# A nanobody against a bacterial adhesin

The target was a bacterial adhesin, or possibly one domain of it, and the binder was a 120-residue nanobody.

Target sequence: MSLSSGSGDSGSASGTEGQSGADSSVPGRVQSRINVTNDGLDHIGDRHLDSTVNASQFTISESDLTNLLQNPNTVSTPVTRTIQSGNSINYVREVDAGHVVGTDKFNNYQPTSAMTVITDKYGNLVTAFPGKLK

Starting nanobody: QVQLQESGGGLVQPGGSLRLSCAASGSIANARRVGWYRQAPGKQREQVATIFKDGSLDYADSVKGRFTISRDNAKNTVYLQMNSLKPEDTAVYYCNARYKGSSGSLQNSWGQGTQVTVSS

In silico complex, binder last:
């Protein structure tokens, strides 16, 4: 399983359904920020902003997605899970965007307002996708 | 603009094997993603197998365990080894590579396709 469960890994990774239990406190730099990096946006673009990939797909623009990721309501969404990705720990927000953001492959491609956002231990964007993790 | 050319398609009996090749006119090591798609008559094109730049792989459920994608960066070639072929695998197979253009936009290049027919 790669970092996020976007298209490539959600079927194969039962990544540990992380409680925040391995580290019951989320570092402040992780909870306080989502740094929207070019690497993170490219990861999303390769998997979730391209309808040729059989995955959950955003139906909002990359510009709108970037604004959504930086929205204070998104950033303040509690990090409640961790996932193991190789030798790294990543942090998961399950965000309700309040409007449809895309389609959820794992719910028969139905429209969803849910968005999963995954950051690393520095708060840097790893990936995001419509729907809940798993 | 990278050009992609598929080869290796043909007629094969069920249970047989084929190896598809996709030659690229430019570096596939610089591609964000390379992969294979297929389209049967009257159906939508579907993803078969993909290698992302970080090395992660993605396979359609219908081909897992039977098909293997690989690449040779030195030869700028992507391969699809197809084993245990079934009539359902009959389709035109397309190679795809995704690049980041000079403006920063992500762009897909597609090959012309190669026919695979699995028939008893």

The site combined a helical stretch of the target, including Asp42, Gly45, Asp46 and Arg47, with loop residues such as Asp50, Thr52 and Asn54. Numbering runs sequentially along each chain, without an antibody scheme. Every structure and binding outcome described here was computed rather than measured.

## 1. R33Q, D54S, R98Y and N108H

With R33Q, D54S, R98Y and N108H, the nanobody likely ranked far below the starting design as a binder. No reliable complex emerged. Binder Arg33, Arg98 and Asn108 had converged on target Asp50, while binder Asp54 paired with target Arg47. Losing these charge pairs probably hurt, though no single swap could be blamed.

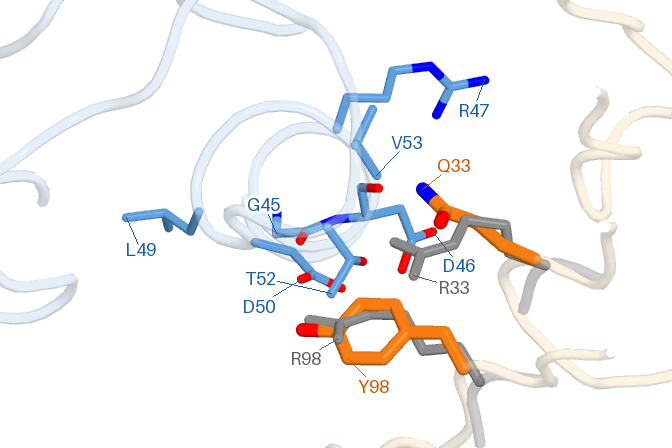
R33Q and R98Y overlaid on the earlier pose near target Asp46 and Asp50, with old side chains gray, new ones orange and target residues blue. In every panel, a dashed line is a polar contact in that particular model; only those that persist from model to model count as bonds in the text.

## 2. R33Y, F52W, D54Q and R98H

Given R33Y, F52W, D54Q and R98H, the nanobody was predicted to bind far worse than the start. Its placement was uncertain. The same salt bridges lost their charged side chains, and a bulkier ring replaced binder Phe52, which had rested against target Asp46 and Arg47.

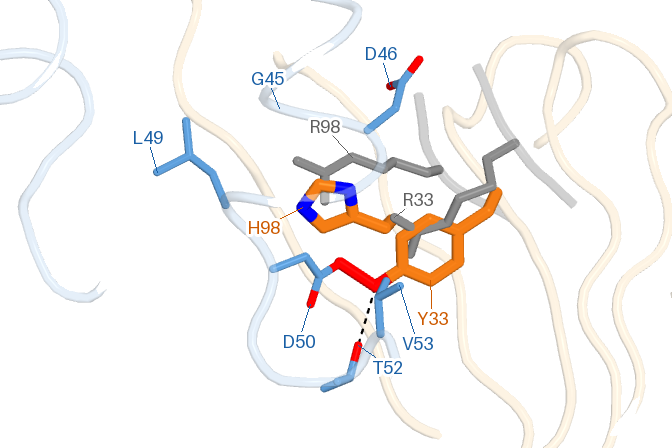
R33Y and R98H near target Asp46, Asp50 and Thr52.

## 3. Q107V

Computationally, the binder carrying Q107V bound comparably to the start. Neither side chain at this CDR3 position made lasting contact with the target, which probably explained the indifference. The swap was not kept.

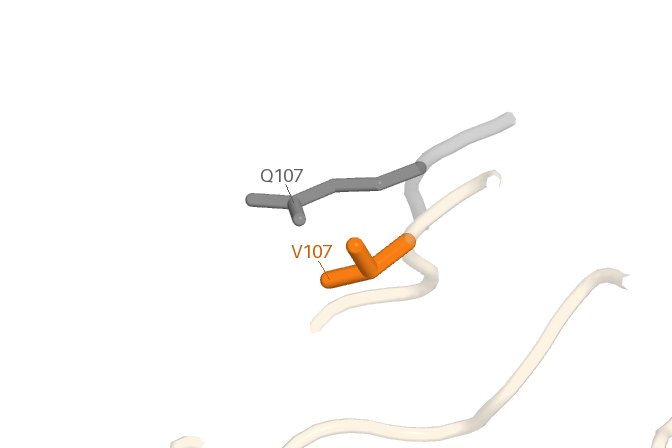
Q107V, with no target residue close enough to be drawn.

## 4. R33K, S56N, L57D and L106F

The binder was altered by R33K, S56N, L57D and L106F. Its predicted grip tightened, making this variant the best design so far. In CDR1, Lys33 preserved arginine's salt bridge to target Asp50 and hydrogen bond to the Asp46 backbone, but not the bond to Thr52. Binder Asn56 gave up serine's bond to target Arg47, position 57 stayed off the interface, and Phe106 lay against target Gly45 as leucine had.

The nanobody also settled differently. Its Arg32 and Lys100 gained salt bridges to target Asp42 and Glu62, respectively. Its Arg98 exchanged a bridge to target Asp46 for a bond to the Leu49 backbone, and its Gln47 released target Val53 and Asn54. All four swaps were carried forward, with none individually credited.

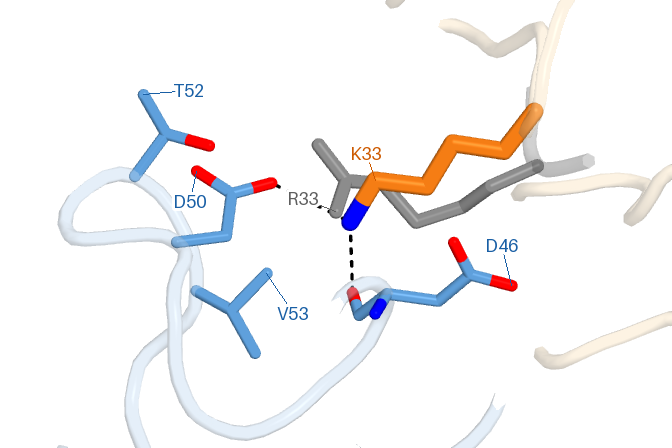
R33K near target Asp46, Asp50 and Thr52.

## 5. K53I

With K53I in place, binding was likely to be poorer than in variant 4. This CDR2 lysine had no persistent partner, and isoleucine only grazed target Asp46. Binder Gln47 regained its bond to target Asn54, while Arg98 lost one to the target's Gly45 backbone. Removing positive charge near an acidic surface may have been the cost.

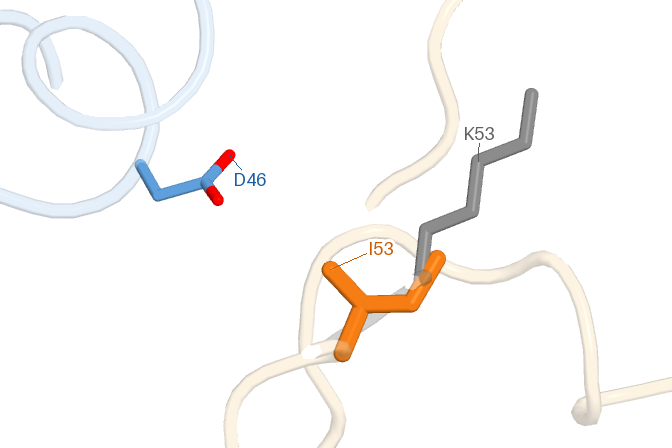
K53I beside target Asp46.

## 6. A31I

With A31I, the nanobody likely ranked far below variant 4 as a binder. Neither residue engaged the target. Binder Lys33 moved against target Asp46 and Arg98 let go of target Gly45, changes too small to explain the drop. The branched side chain may have disturbed CDR1 beside Arg32.

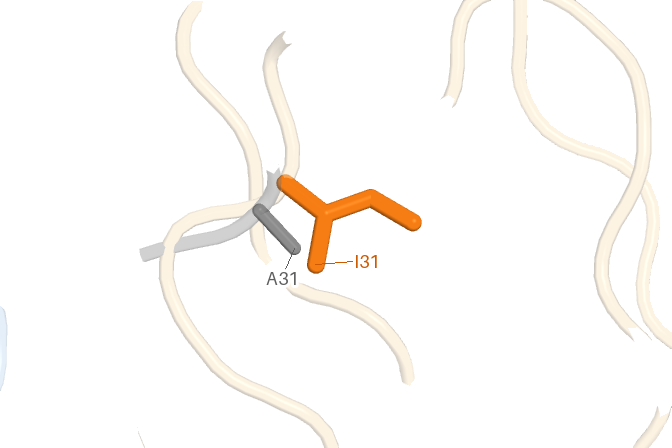
A31I, with the old binder overlaid on the new pose and no target residue in range.

## 7. R32A

Given R32A, the nanobody was predicted to bind far worse than variant 4. No dependable binding arrangement remained. Binder Arg32 had lain against target Asp42 and Asp46 and formed salt bridges with both. Alanine offered neither reach nor charge, suggesting that this arginine anchored CDR1 to the helix.

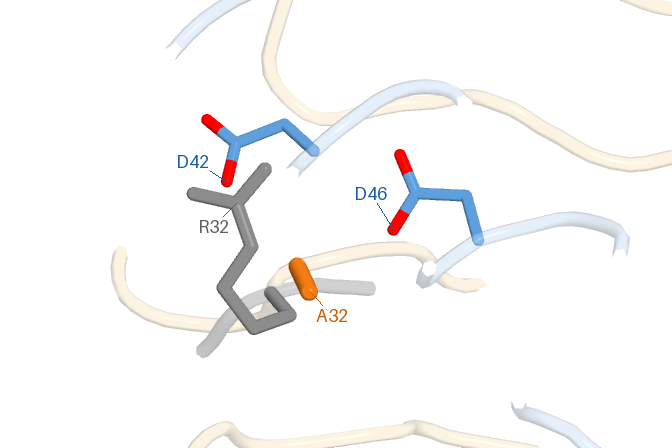
R32A beside target Asp42 and Asp46.

## 8. F52Y

Computationally, the binder carrying F52Y bound unfavorably compared with variant 4. The CDR2 ring still rested against target Asp46 and Arg47, while binder Lys33 and Arg98 changed contacts as in variant 6. The added hydroxyl gained no hydrogen bond to the target and may have been costly to shield from water.

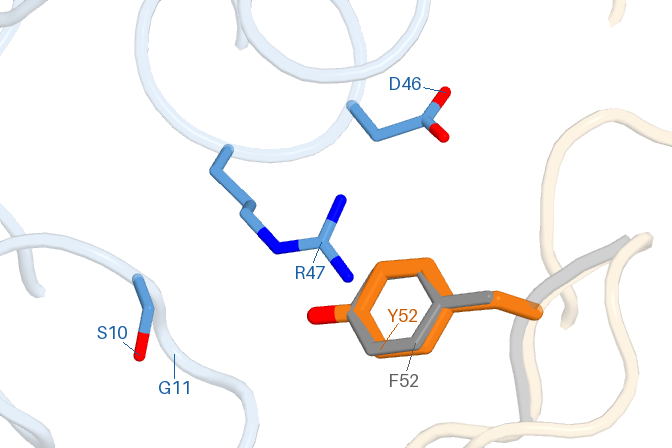
F52Y near target Asp46 and Arg47, with the old binder overlaid on the new pose.

## 9. D58N

The binder was altered by D58N. Its modelled grip tightened relative to variant 4, and this became the best design so far. The CDR2 aspartate had lacked a stable partner. Asparagine hydrogen-bonded to target Asp9 and the Asn54 backbone and nestled against Asn54. An amide can donate hydrogen bonds where a carboxylate would repel Asp9, which plausibly explained the gain.

As the nanobody repositioned, its Gln47 met target Thr52 and Asn54, and its Tyr59 backbone bonded to Asn54. Binder Arg32 lost its bridge to target Asp42, and Arg98 its bonds to the target's Gly45 and Leu49 backbones. The Gly45 bond, also lost in variants 5, 6 and 8, thus appeared dispensable.

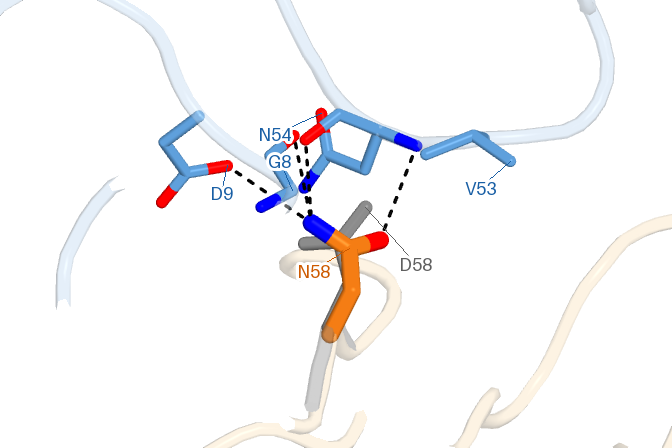
D58N near target Asp9 and Asn54, with the old binder overlaid on the new pose.

## 10. R32P

With R32P in place, binding was likely to be far poorer than in variant 9. Proline merely brushed target Asp46, where arginine had formed a salt bridge, and no longer reached Asp42. As with alanine, lost length and charge were the probable cause.

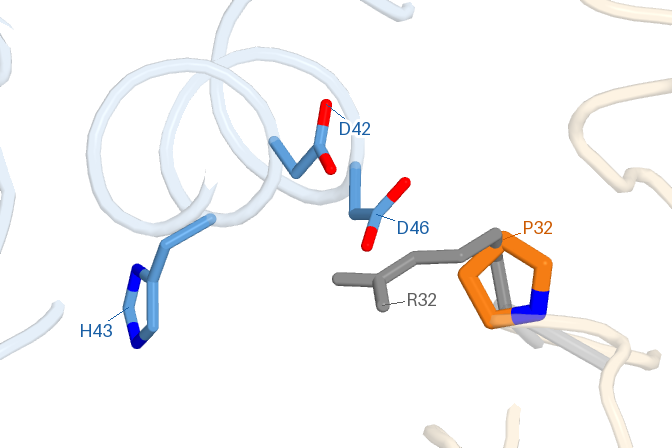
R32P near target Asp42, His43 and Asp46.

## 11. Y59I

With Y59I, the nanobody likely ranked far below variant 9 as a binder. Tyr59 had bonded to target Asn54 through its backbone, whereas isoleucine hardly reached that residue. Binder Gln47 also lost its bond to Asn54, although Asn58 gained contact with target Val53. The tyrosine side chain may have held the end of CDR2 in position.

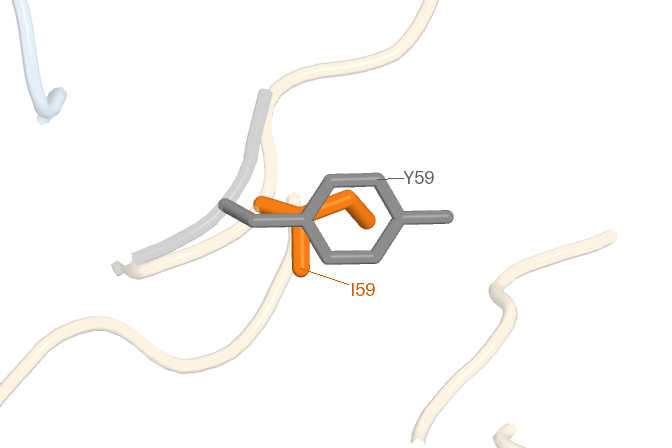
Y59I, with no target residue near enough to be shown.

## 12. R32H, K33S, N58I and R98G

Given R32H, K33S, N58I and R98G, the nanobody was predicted to bind far worse than variant 9. It could not be placed reliably. The swaps removed the positive partners of target Asp46 and Asp50 along with the amide linking target Asp9 and Asn54, so their effects could not be separated.

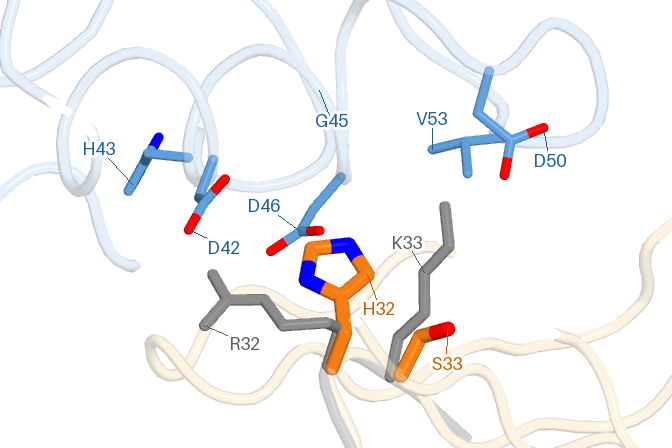
R32H and K33S overlaid on the earlier pose near target Asp42, Asp46 and Asp50.

## 13. F52L

Computationally, the binder carrying F52L bound very unfavorably compared with variant 9. No well-defined complex formed. Leucine kept the hydrophobic character but lacked the flat ring that had covered target Asp46 and Arg47. Together with the tyrosine result, this suggested a preference for a plain aromatic face.

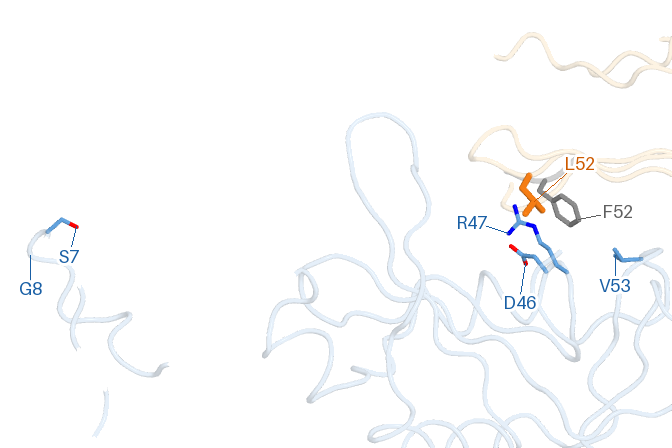
F52L near target Asp46, Arg47 and Val53.

## 14. F52I, R98K, K100P and F106Y

The binder was altered by F52I, R98K, K100P and F106Y. Its predicted grip loosened greatly relative to variant 9. In a different binding orientation, binder Ile52 lay against target Asp42, and the CDR3 salt bridges from positions 98 and 100 to target Asp50 and Asp42 disappeared. Binder Tyr106, replacing a phenylalanine that only skimmed target Asp46, met Gly45 and hydrogen-bonded to Leu49 and Glu62. These new contacts apparently could not compensate.

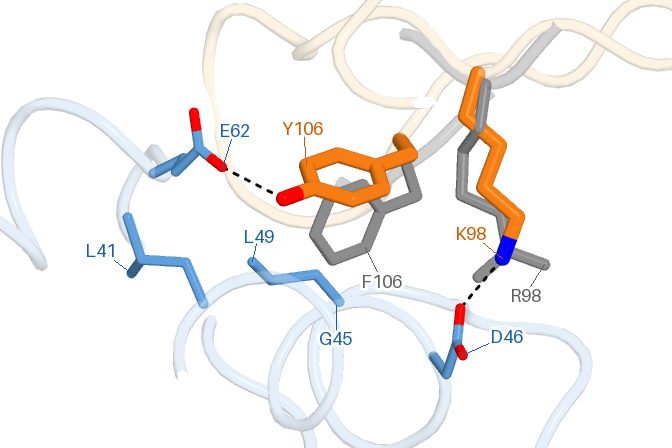
F106Y and R98K near target Gly45, Asp46, Leu49 and Glu62, with the old binder overlaid on the new pose.

## 15. R32N, D54S, Y59L and K100D

With R32N, D54S, Y59L and K100D in place, binding was likely to be far poorer than in variant 9. No trustworthy arrangement was found. The swaps removed the charged partners of target Asp46 and Arg47, replaced the tyrosine whose backbone held target Asn54, and put an acid where lysine had paired with target Asp42. Any of these could have contributed.

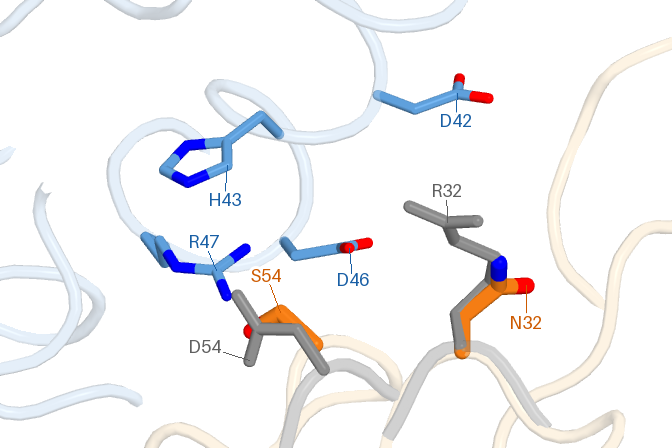
R32N and D54S overlaid on the earlier pose near target Asp42, Asp46 and Arg47.

## What the target wanted

The best design overall was variant 9, carrying R33K, S56N, L57D, D58N and L106F. It was predicted to bind far better than the start, with a confidently modelled interface.

Final nanobody: QVQLQESGGGLVQPGGSLRLSCAASGSIANARKVGWYRQAPGKQREQVATIFKDGNDNYADSVKGRFTISRDNAKNTVYLQMNSLKPEDTAVYYCNARYKGSSGSFQNSWGQGTQVTVSS

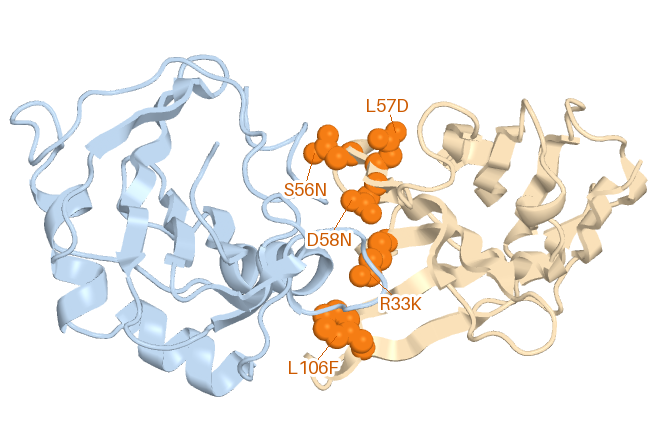
The final complex, with the target pale blue, the binder pale orange and side chains that differ from the start as orange spheres.

The predictions favored long, positive side chains facing the target's acids: binder Arg32 at Asp46, Lys33 and Arg98 at Asp50, and Lys100 at Asp42. Binder Asp54 supplied the opposite charge for target Arg47. Of these positions, only 32 was tested alone.

They also favored phenylalanine at binder position 52, over target Asp46 and Arg47, and a neutral amide at 58, between target Asp9 and Asn54. The binder's Tyr59 backbone and framework residues Tyr37, Gln47 and Asp61 completed the interface with hydrogen bonds around target Thr52, Asn54 and Tyr109.

The predictions disfavored stripping charge from the salt bridges, keeping an acid at binder position 58, and removing or hydroxylating the ring at 52. They also argued against isoleucine at 31, 53 and 59, where the original side chains seemed to matter despite having little direct contact with the target.